# Side-chain substitutions in a minibinder against CysO-cysteine peptidase

This site on CysO-cysteine peptidase mixes acidic groups and histidines with aromatic and aliphatic side chains. A binder has to cover the greasy surfaces while giving hydrogen-bond partners to the polar groups it strips of water.

Target sequence: MIIDRDIIEQMIAHAEQEAPIEACGYLAGIGGRVTRRYPLTNAEGREDHYTADPVEQFAVHKAVRQEGLEILAAYHSHPVTPARPSAEDIRLAHDPDLLYIIVSLAGEKKSVKGFYIREGEVSEEPLVVES

Starting minibinder, 66 residues: MVKIKEKEKGEYLIYKGDKYVRKIITRFILYVELTGKPQLAITFPKERAEILAEIIEEFQPKIINQ

Predicted structure:
């Protein structure tokens, strides 16, 4: 997955602004190249893991389609844990073709890693940062 | 088509045919779980249920944990 450097920096800033609450959002682009970020409000899930507002999610999907892009990735932050999918992340991952990006604020260096999750099996996808 | 109906006073469920929305999951992408049992359906105030029914109809979210 190819990602603009500015988008990496924006995800990290978003994670820092929202800590200790998880930040979340979508990344959009074409052909495995991410060029746009759409931050989402973390509504702190209620009733069966309700994390984001479906109205906001739908508005982003419409905006992405209107721009001729595709949602390529969903990202969220781990304010205190490593950049690895949690057991809950794995259980709630229902899209084998979606890239799951985790921004970790653990340790001195921020960490941004991407994963595919297929039938509960995690594989790391290298992120290629471009300027 | 995705519709709503009152389950209890002021509480509206969302359904399509003989299936009712049991859960709405928004962790990453929008997903829904369905049930054939209307007593297990999630409910909302009327305006919210109307908005969600329209979103589900147009978005066509993936159905999980059938």

All structures and outcomes here come from computational prediction, and none is measured. Each variant is built on the working design, the best so far, and compared with it.

## Y31V and R48E

With Y31V and R48E, predicted affinity falls. Binder Y31, on strand 4, lies against target H94 and D95 and hydrogen-bonds to D95, whereas valine keeps only the H94 contact. On the binder's helix, R48 forms a salt bridge with target D53, which glutamate gives up, merely grazing target Y50. Binder I29 and L30 also lose their packing. Either missing polar interaction could matter.

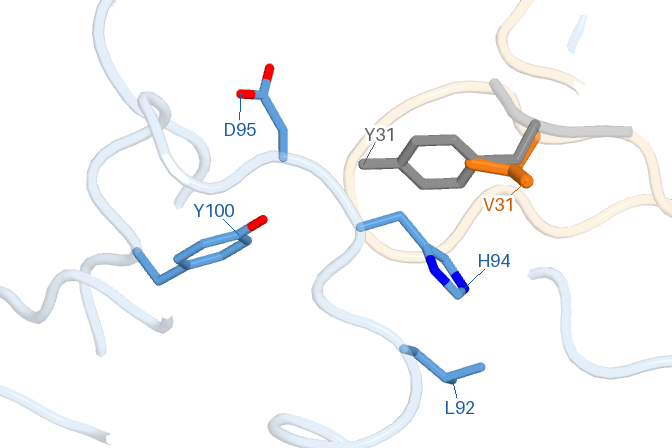
Y31V near target L92, H94, D95 and Y100, with the old side chain gray, the new one orange and target residues blue. Throughout, dashed lines are the polar contacts of just the one model drawn; the text goes by what most predictions agree on, which may be fewer bonds.

## I64Y

I64Y underperforms in silico. The binder's loop isoleucine rests on target H94, but tyrosine finds no lasting partner. Binder I29 also leaves target Y26 and L98, and the backbone of binder F28 loses its bond to target Q57, suggesting that the bulkier ring disturbs the wider fit.

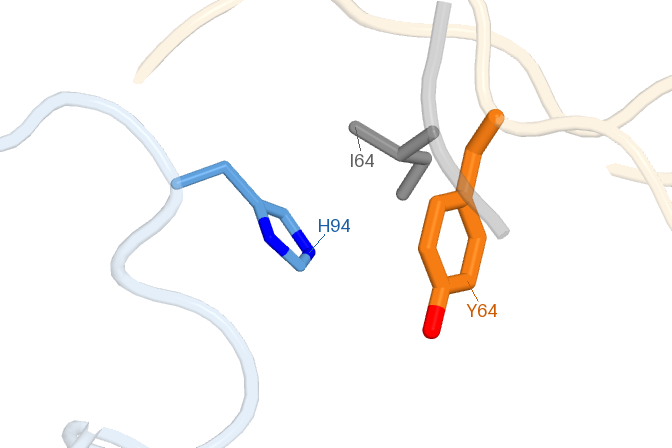
I64Y beside target H94.

## F28Y and I55T

Combining F28Y with I55T is predicted to weaken binding. Binder F28 reaches from a loop into a pocket lined by target A74, H76, D89, L92, A93 and Y100. Tyrosine keeps that packing and hydrogen-bonds to D89, but loses the backbone bond to target Q57. On the helix, binder I55 covers target V55 and F58, while threonine reaches only F58. Burying a hydroxyl or shrinking the helix contact may cost more than new hydrogen bonds return.

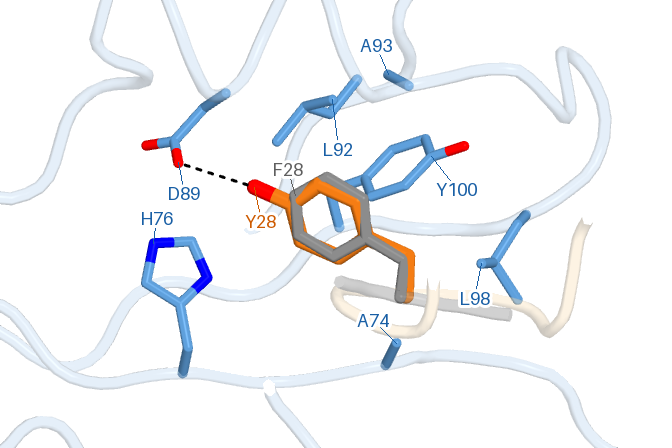
F28Y among target A74, H76, D89, L92 and Y100.

## F28S and Y31H

F28S with Y31H gives a predicted loss. Serine hydrogen-bonds to target D95, but of the pocket walls it touches only Y100. Histidine preserves the tyrosine's contacts with target H94 and D95, although binder K62 loses its bond to the H94 backbone. The vacated pocket seems the likeliest cause, but neither substitution is tested alone.

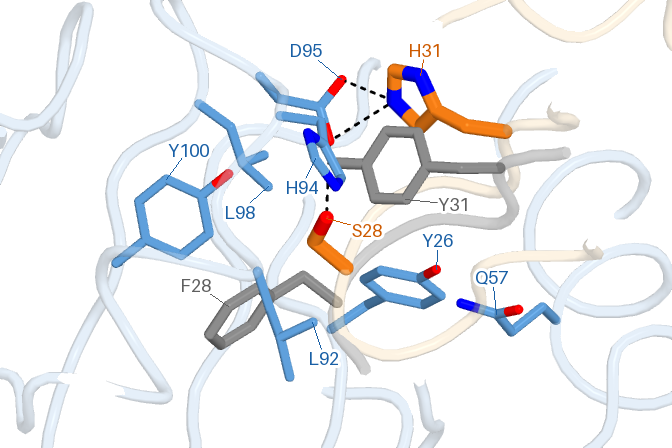
F28S and Y31H with target Y26, Q57, H94, D95 and Y100.

## K23H and I24Y

The modelled interface deteriorates sharply with K23H and I24Y. Both sit on binder strand 3, where K23 has no consistent target contact and I24 only brushes target P54. The variant cannot be placed reliably on the target, and the sparse original contacts do not explain why.

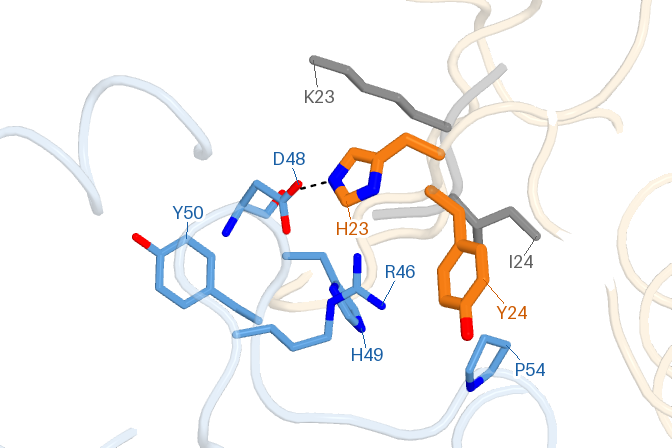
K23H and I24Y near target R46, D48, H49, Y50 and P54.

## F44N

F44N brings a large predicted loss. Binder F44 is a loop residue with no stable hold on the target, yet asparagine leaves the binding arrangement uncertain. The ring may support the binder's own fold, though the interface contacts cannot establish that.

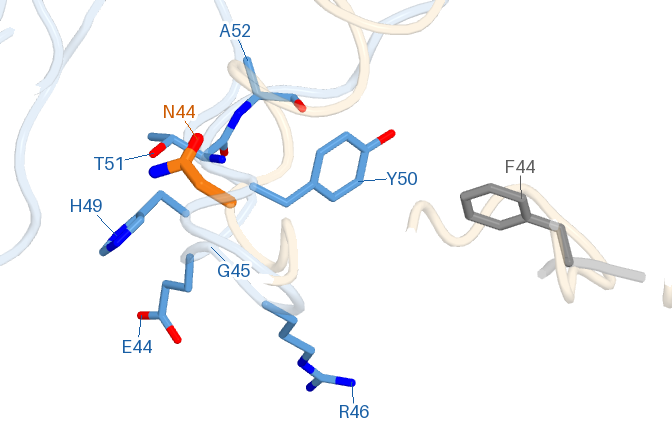
F44N, laid onto the earlier design's pose, near target E44, R46, H49 and Y50.

## F28V and I55L

After F28V and I55L, predicted affinity falls steeply, and no dependable complex emerges. Both positions stay hydrophobic, so shape probably matters. Valine may be too short for the target pocket, and leucine may sit differently against target V55 and F58. The starting sequence remains the working design.

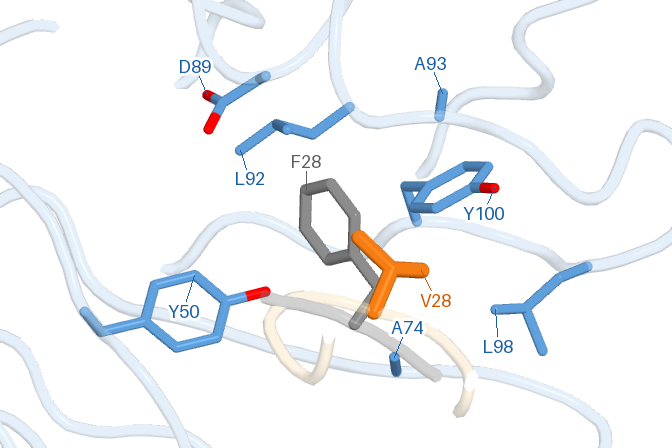
F28V amid target A74, D89, L92, A93 and Y100.

## I24L and I64L

The variant carrying I24L and I64L outperforms the working design in silico. Like the isoleucines they replace, binder L24 skims target P54 and L64 rests on target H94. The new contact appears elsewhere, as a hydrogen bond from binder R27 to target H76. Altered branching may let the binder settle better, but neither leucine can be credited separately. Both are carried forward.

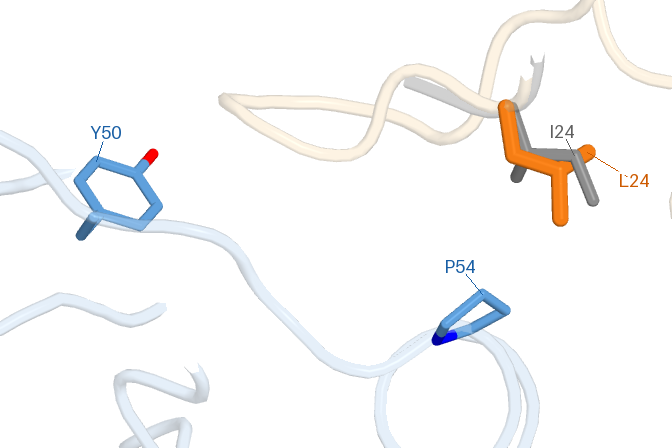
I24L beside target Y50 and P54.

## F28R and I29L

F28R plus I29L is predicted to weaken binding. Arginine forms a salt bridge with target D89 and adds a backbone bond to target Y50, but gives up packing against H76, L92 and A93 in the pocket. Binder R27 also loses its H76 bond. Leucine keeps the isoleucine's contacts with target Y26 and L98, so the likelier reading is that a charge pair cannot replace the ring's fit.

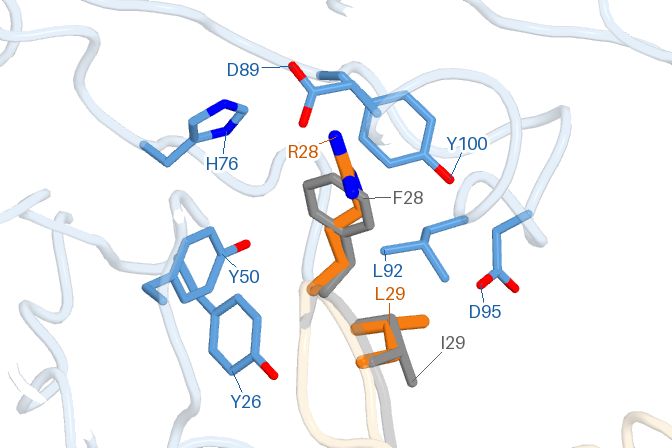
F28R and I29L with target Y26, Y50, H76, D89 and Y100.

## R27Q

With R27Q alone, the modelled interface deteriorates. This binder loop arginine makes salt bridges to target E22 and D89, hydrogen-bonds to H76 and leans on L92. Glutamine retains L92 and bonds to target T51 instead. A shorter, neutral amide apparently serves this acidic patch less well.

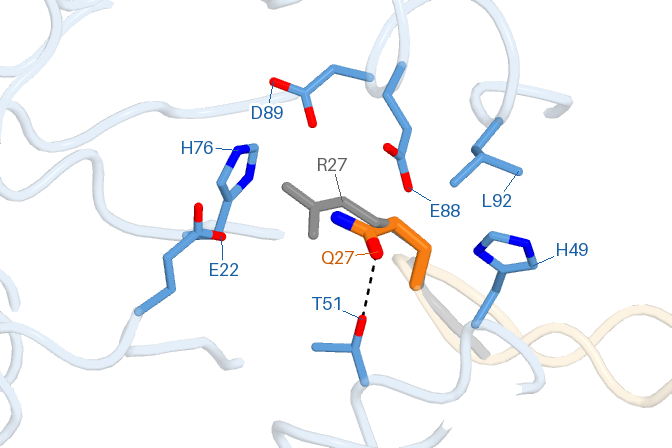
R27Q with target E22, T51, H76, D89 and L92.

## T26D

T26D produces a predicted loss. In the binder loop, threonine hydrogen-bonds to the backbone of target A52 and nestles against A52, P54 and Q57. Aspartate bonds to A52 and Q57 through its own backbone, and its packing shifts to target T51. The bonds from binder R27 to target H76 and binder F28 to target Q57 disappear. Despite some new contacts nearby, the loop seems less well seated.

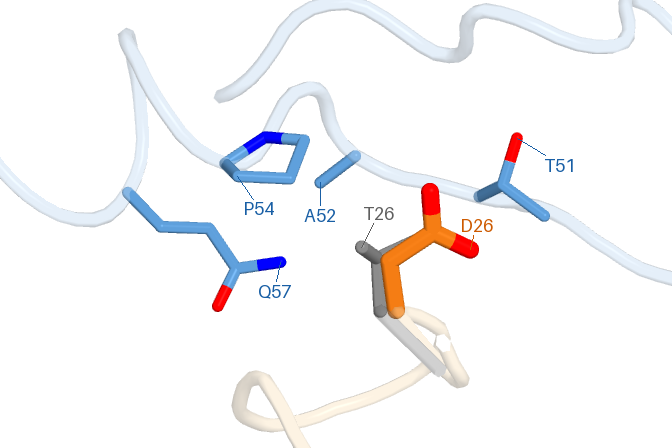
T26D alongside target T51, A52, P54 and Q57.

## R27I and I51K

Together, R27I and I51K underperform by a wide margin in silico, with no trustworthy placement on the target. Isoleucine cannot reproduce the arginine's salt bridges to target E22 and D89. Lysine adds charge to the binder helix where I51 lightly touches the nonpolar target V55. Losing arginine probably contributes, given R27Q, but the lysine's share is unknown.

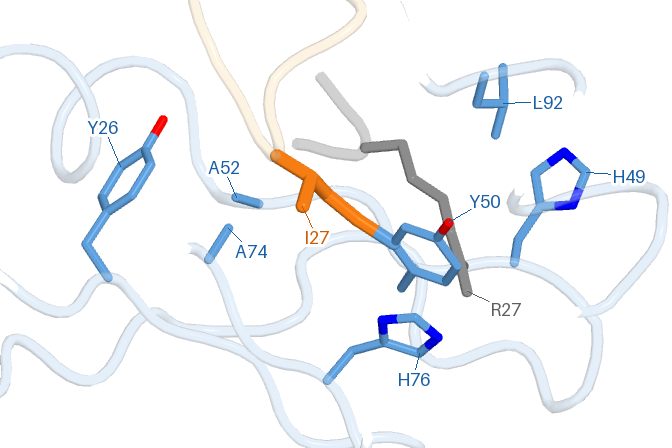
R27I near target Y26, H49, Y50, H76 and L92.

## F59W

With F59W, predicted affinity rises. Phenylalanine on the binder helix already meets target F58 and H61. Tryptophan keeps both, extends to target Q57 and hydrogen-bonds to H61, while the backbone of binder F28 gains a bond to target Y50. The indole plausibly suits this partly polar surface because it offers both a broader ring and an NH donor. F59W joins the working design.

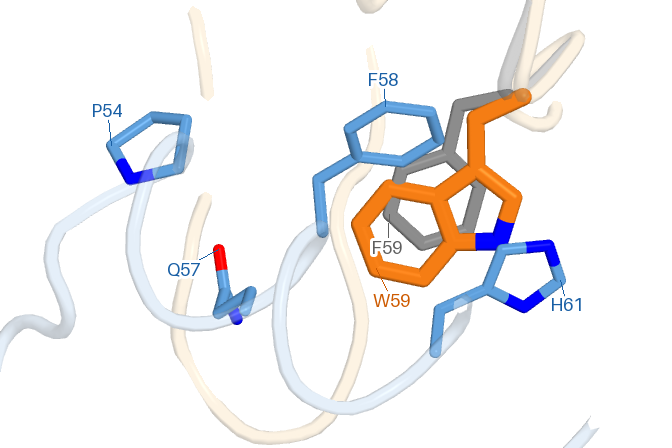
F59W against target P54, Q57, F58 and H61.

## F28Q and R48F

F28Q and R48F are predicted to weaken binding greatly. Glutamine replaces the binder's pocket-filling ring with a flexible polar chain, and phenylalanine cannot form the salt bridge to target D53. The resulting complex is too uncertain to read contacts from, so either substitution could be responsible.

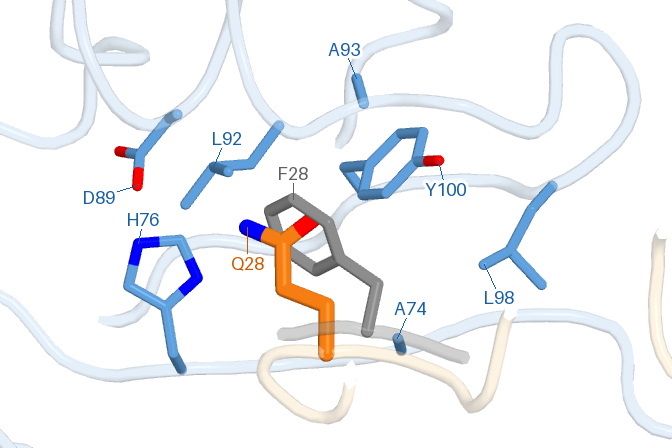
F28Q among target A74, H76, D89, L92 and Y100.

## R27Q in the W59 background

Repeated on the current working design, R27Q underperforms in silico. Here binder R27 also lies against target Y50 and bonds to its backbone. Glutamine keeps the packing with target Y50 and L92 and hydrogen-bonds to D89, but loses the salt bridges and the bonds to H76 and Y50. Both backgrounds thus point to arginine's charge and reach.

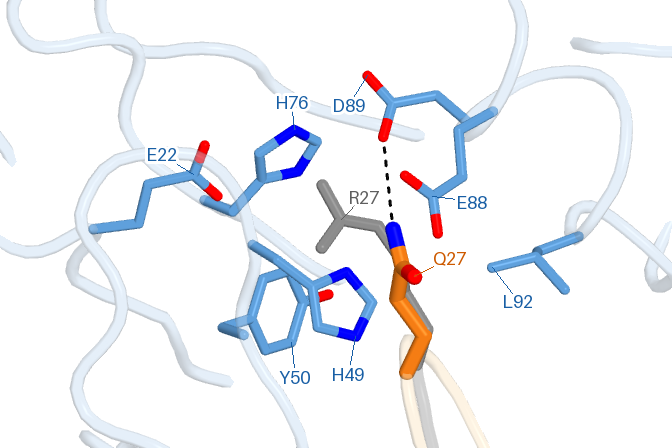
R27Q with target E22, Y50, H76, D89 and L92.

## K62M and L64F

K62M with L64F causes a heavy predicted loss. In this binder loop, K62 hydrogen-bonds to the backbone of target H94, and L64 rests against the same residue. Methionine cannot donate that bond and hardly reaches target D95, while phenylalanine makes no persistent contact. Binder Y31 also loses its bond to D95, and binder R27 and F28 lose theirs to target Y50. The result echoes I64Y, suggesting that rings fit poorly here, though methionine may share the blame.

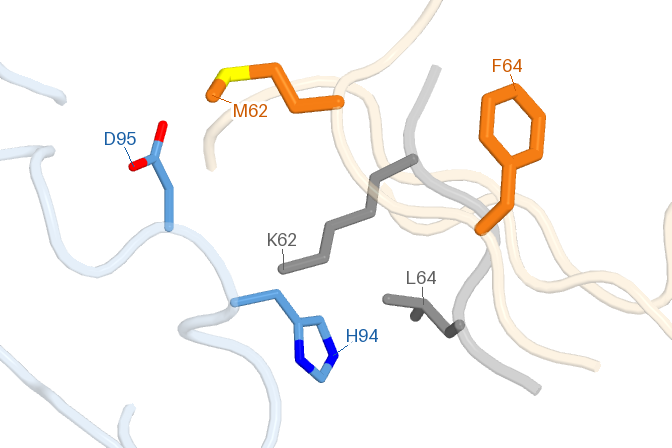
K62M and L64F beside target H94 and D95.

## F28H and I51V

Predicted affinity falls with F28H and I51V. Histidine hydrogen-bonds to the backbone of target D89 but no longer touches target A74 or H76, and its backbone loses the bonds to target Y50 and Q57. Valine, like isoleucine, only grazes target V55. The smaller, more polar ring is therefore the more probable cause.

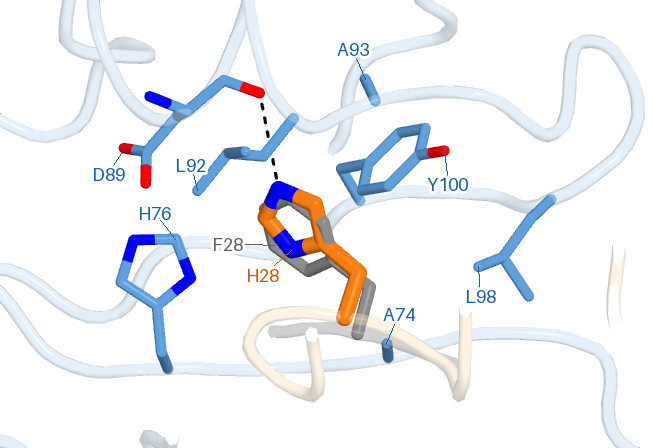
F28H among target A74, H76, D89, L92 and Y100.

## The design with I24L, F59W and I64L

The best design overall carries I24L, F59W and I64L. It far outperforms the starting design in silico, and its interface is predicted with confidence.

Final sequence: MVKIKEKEKGEYLIYKGDKYVRKLITRFILYVELTGKPQLAITFPKERAEILAEIIEEWQPKILNQ

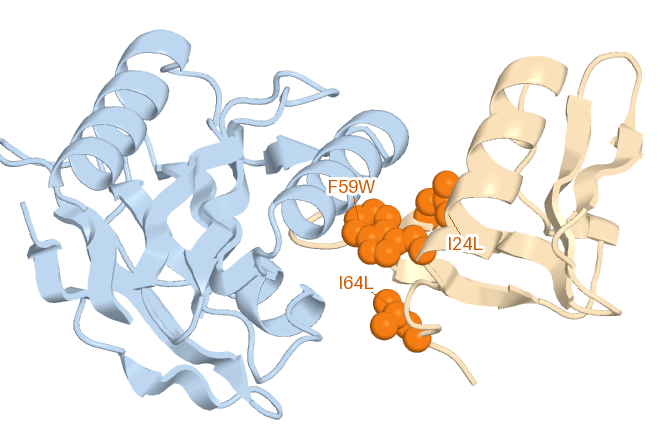
The final complex, with the target pale blue, the binder pale orange and the I24L, F59W and I64L side chains as orange spheres.

## What this target wants from a binder

The predictions favor a binder loop with threonine at 26, arginine at 27 to pair with target E22 and D89, and phenylalanine at 28 to fill the neighboring pocket. Single substitutions support the first two. Every replacement of F28 fares worse, though always alongside another change.

On the binder helix, they favor tryptophan at 59 against target Q57, F58 and H61. Binder I55 supplies nonpolar packing and R48 pairs with target D53, but neither is tested alone. Around target H94 and D95, the preferred binder has Y31 and K62 as hydrogen-bond donors and an aliphatic residue at 64, with leucine there accompanied by leucine at 24.

The modelled results argue against removing the binder's charge at 27, putting aspartate at 26, using small or polar residues at 28, or placing an aromatic ring at 64. They also urge caution at binder positions 23, 24 and 44, where substitutions can bring large predicted losses despite little direct contact with the target.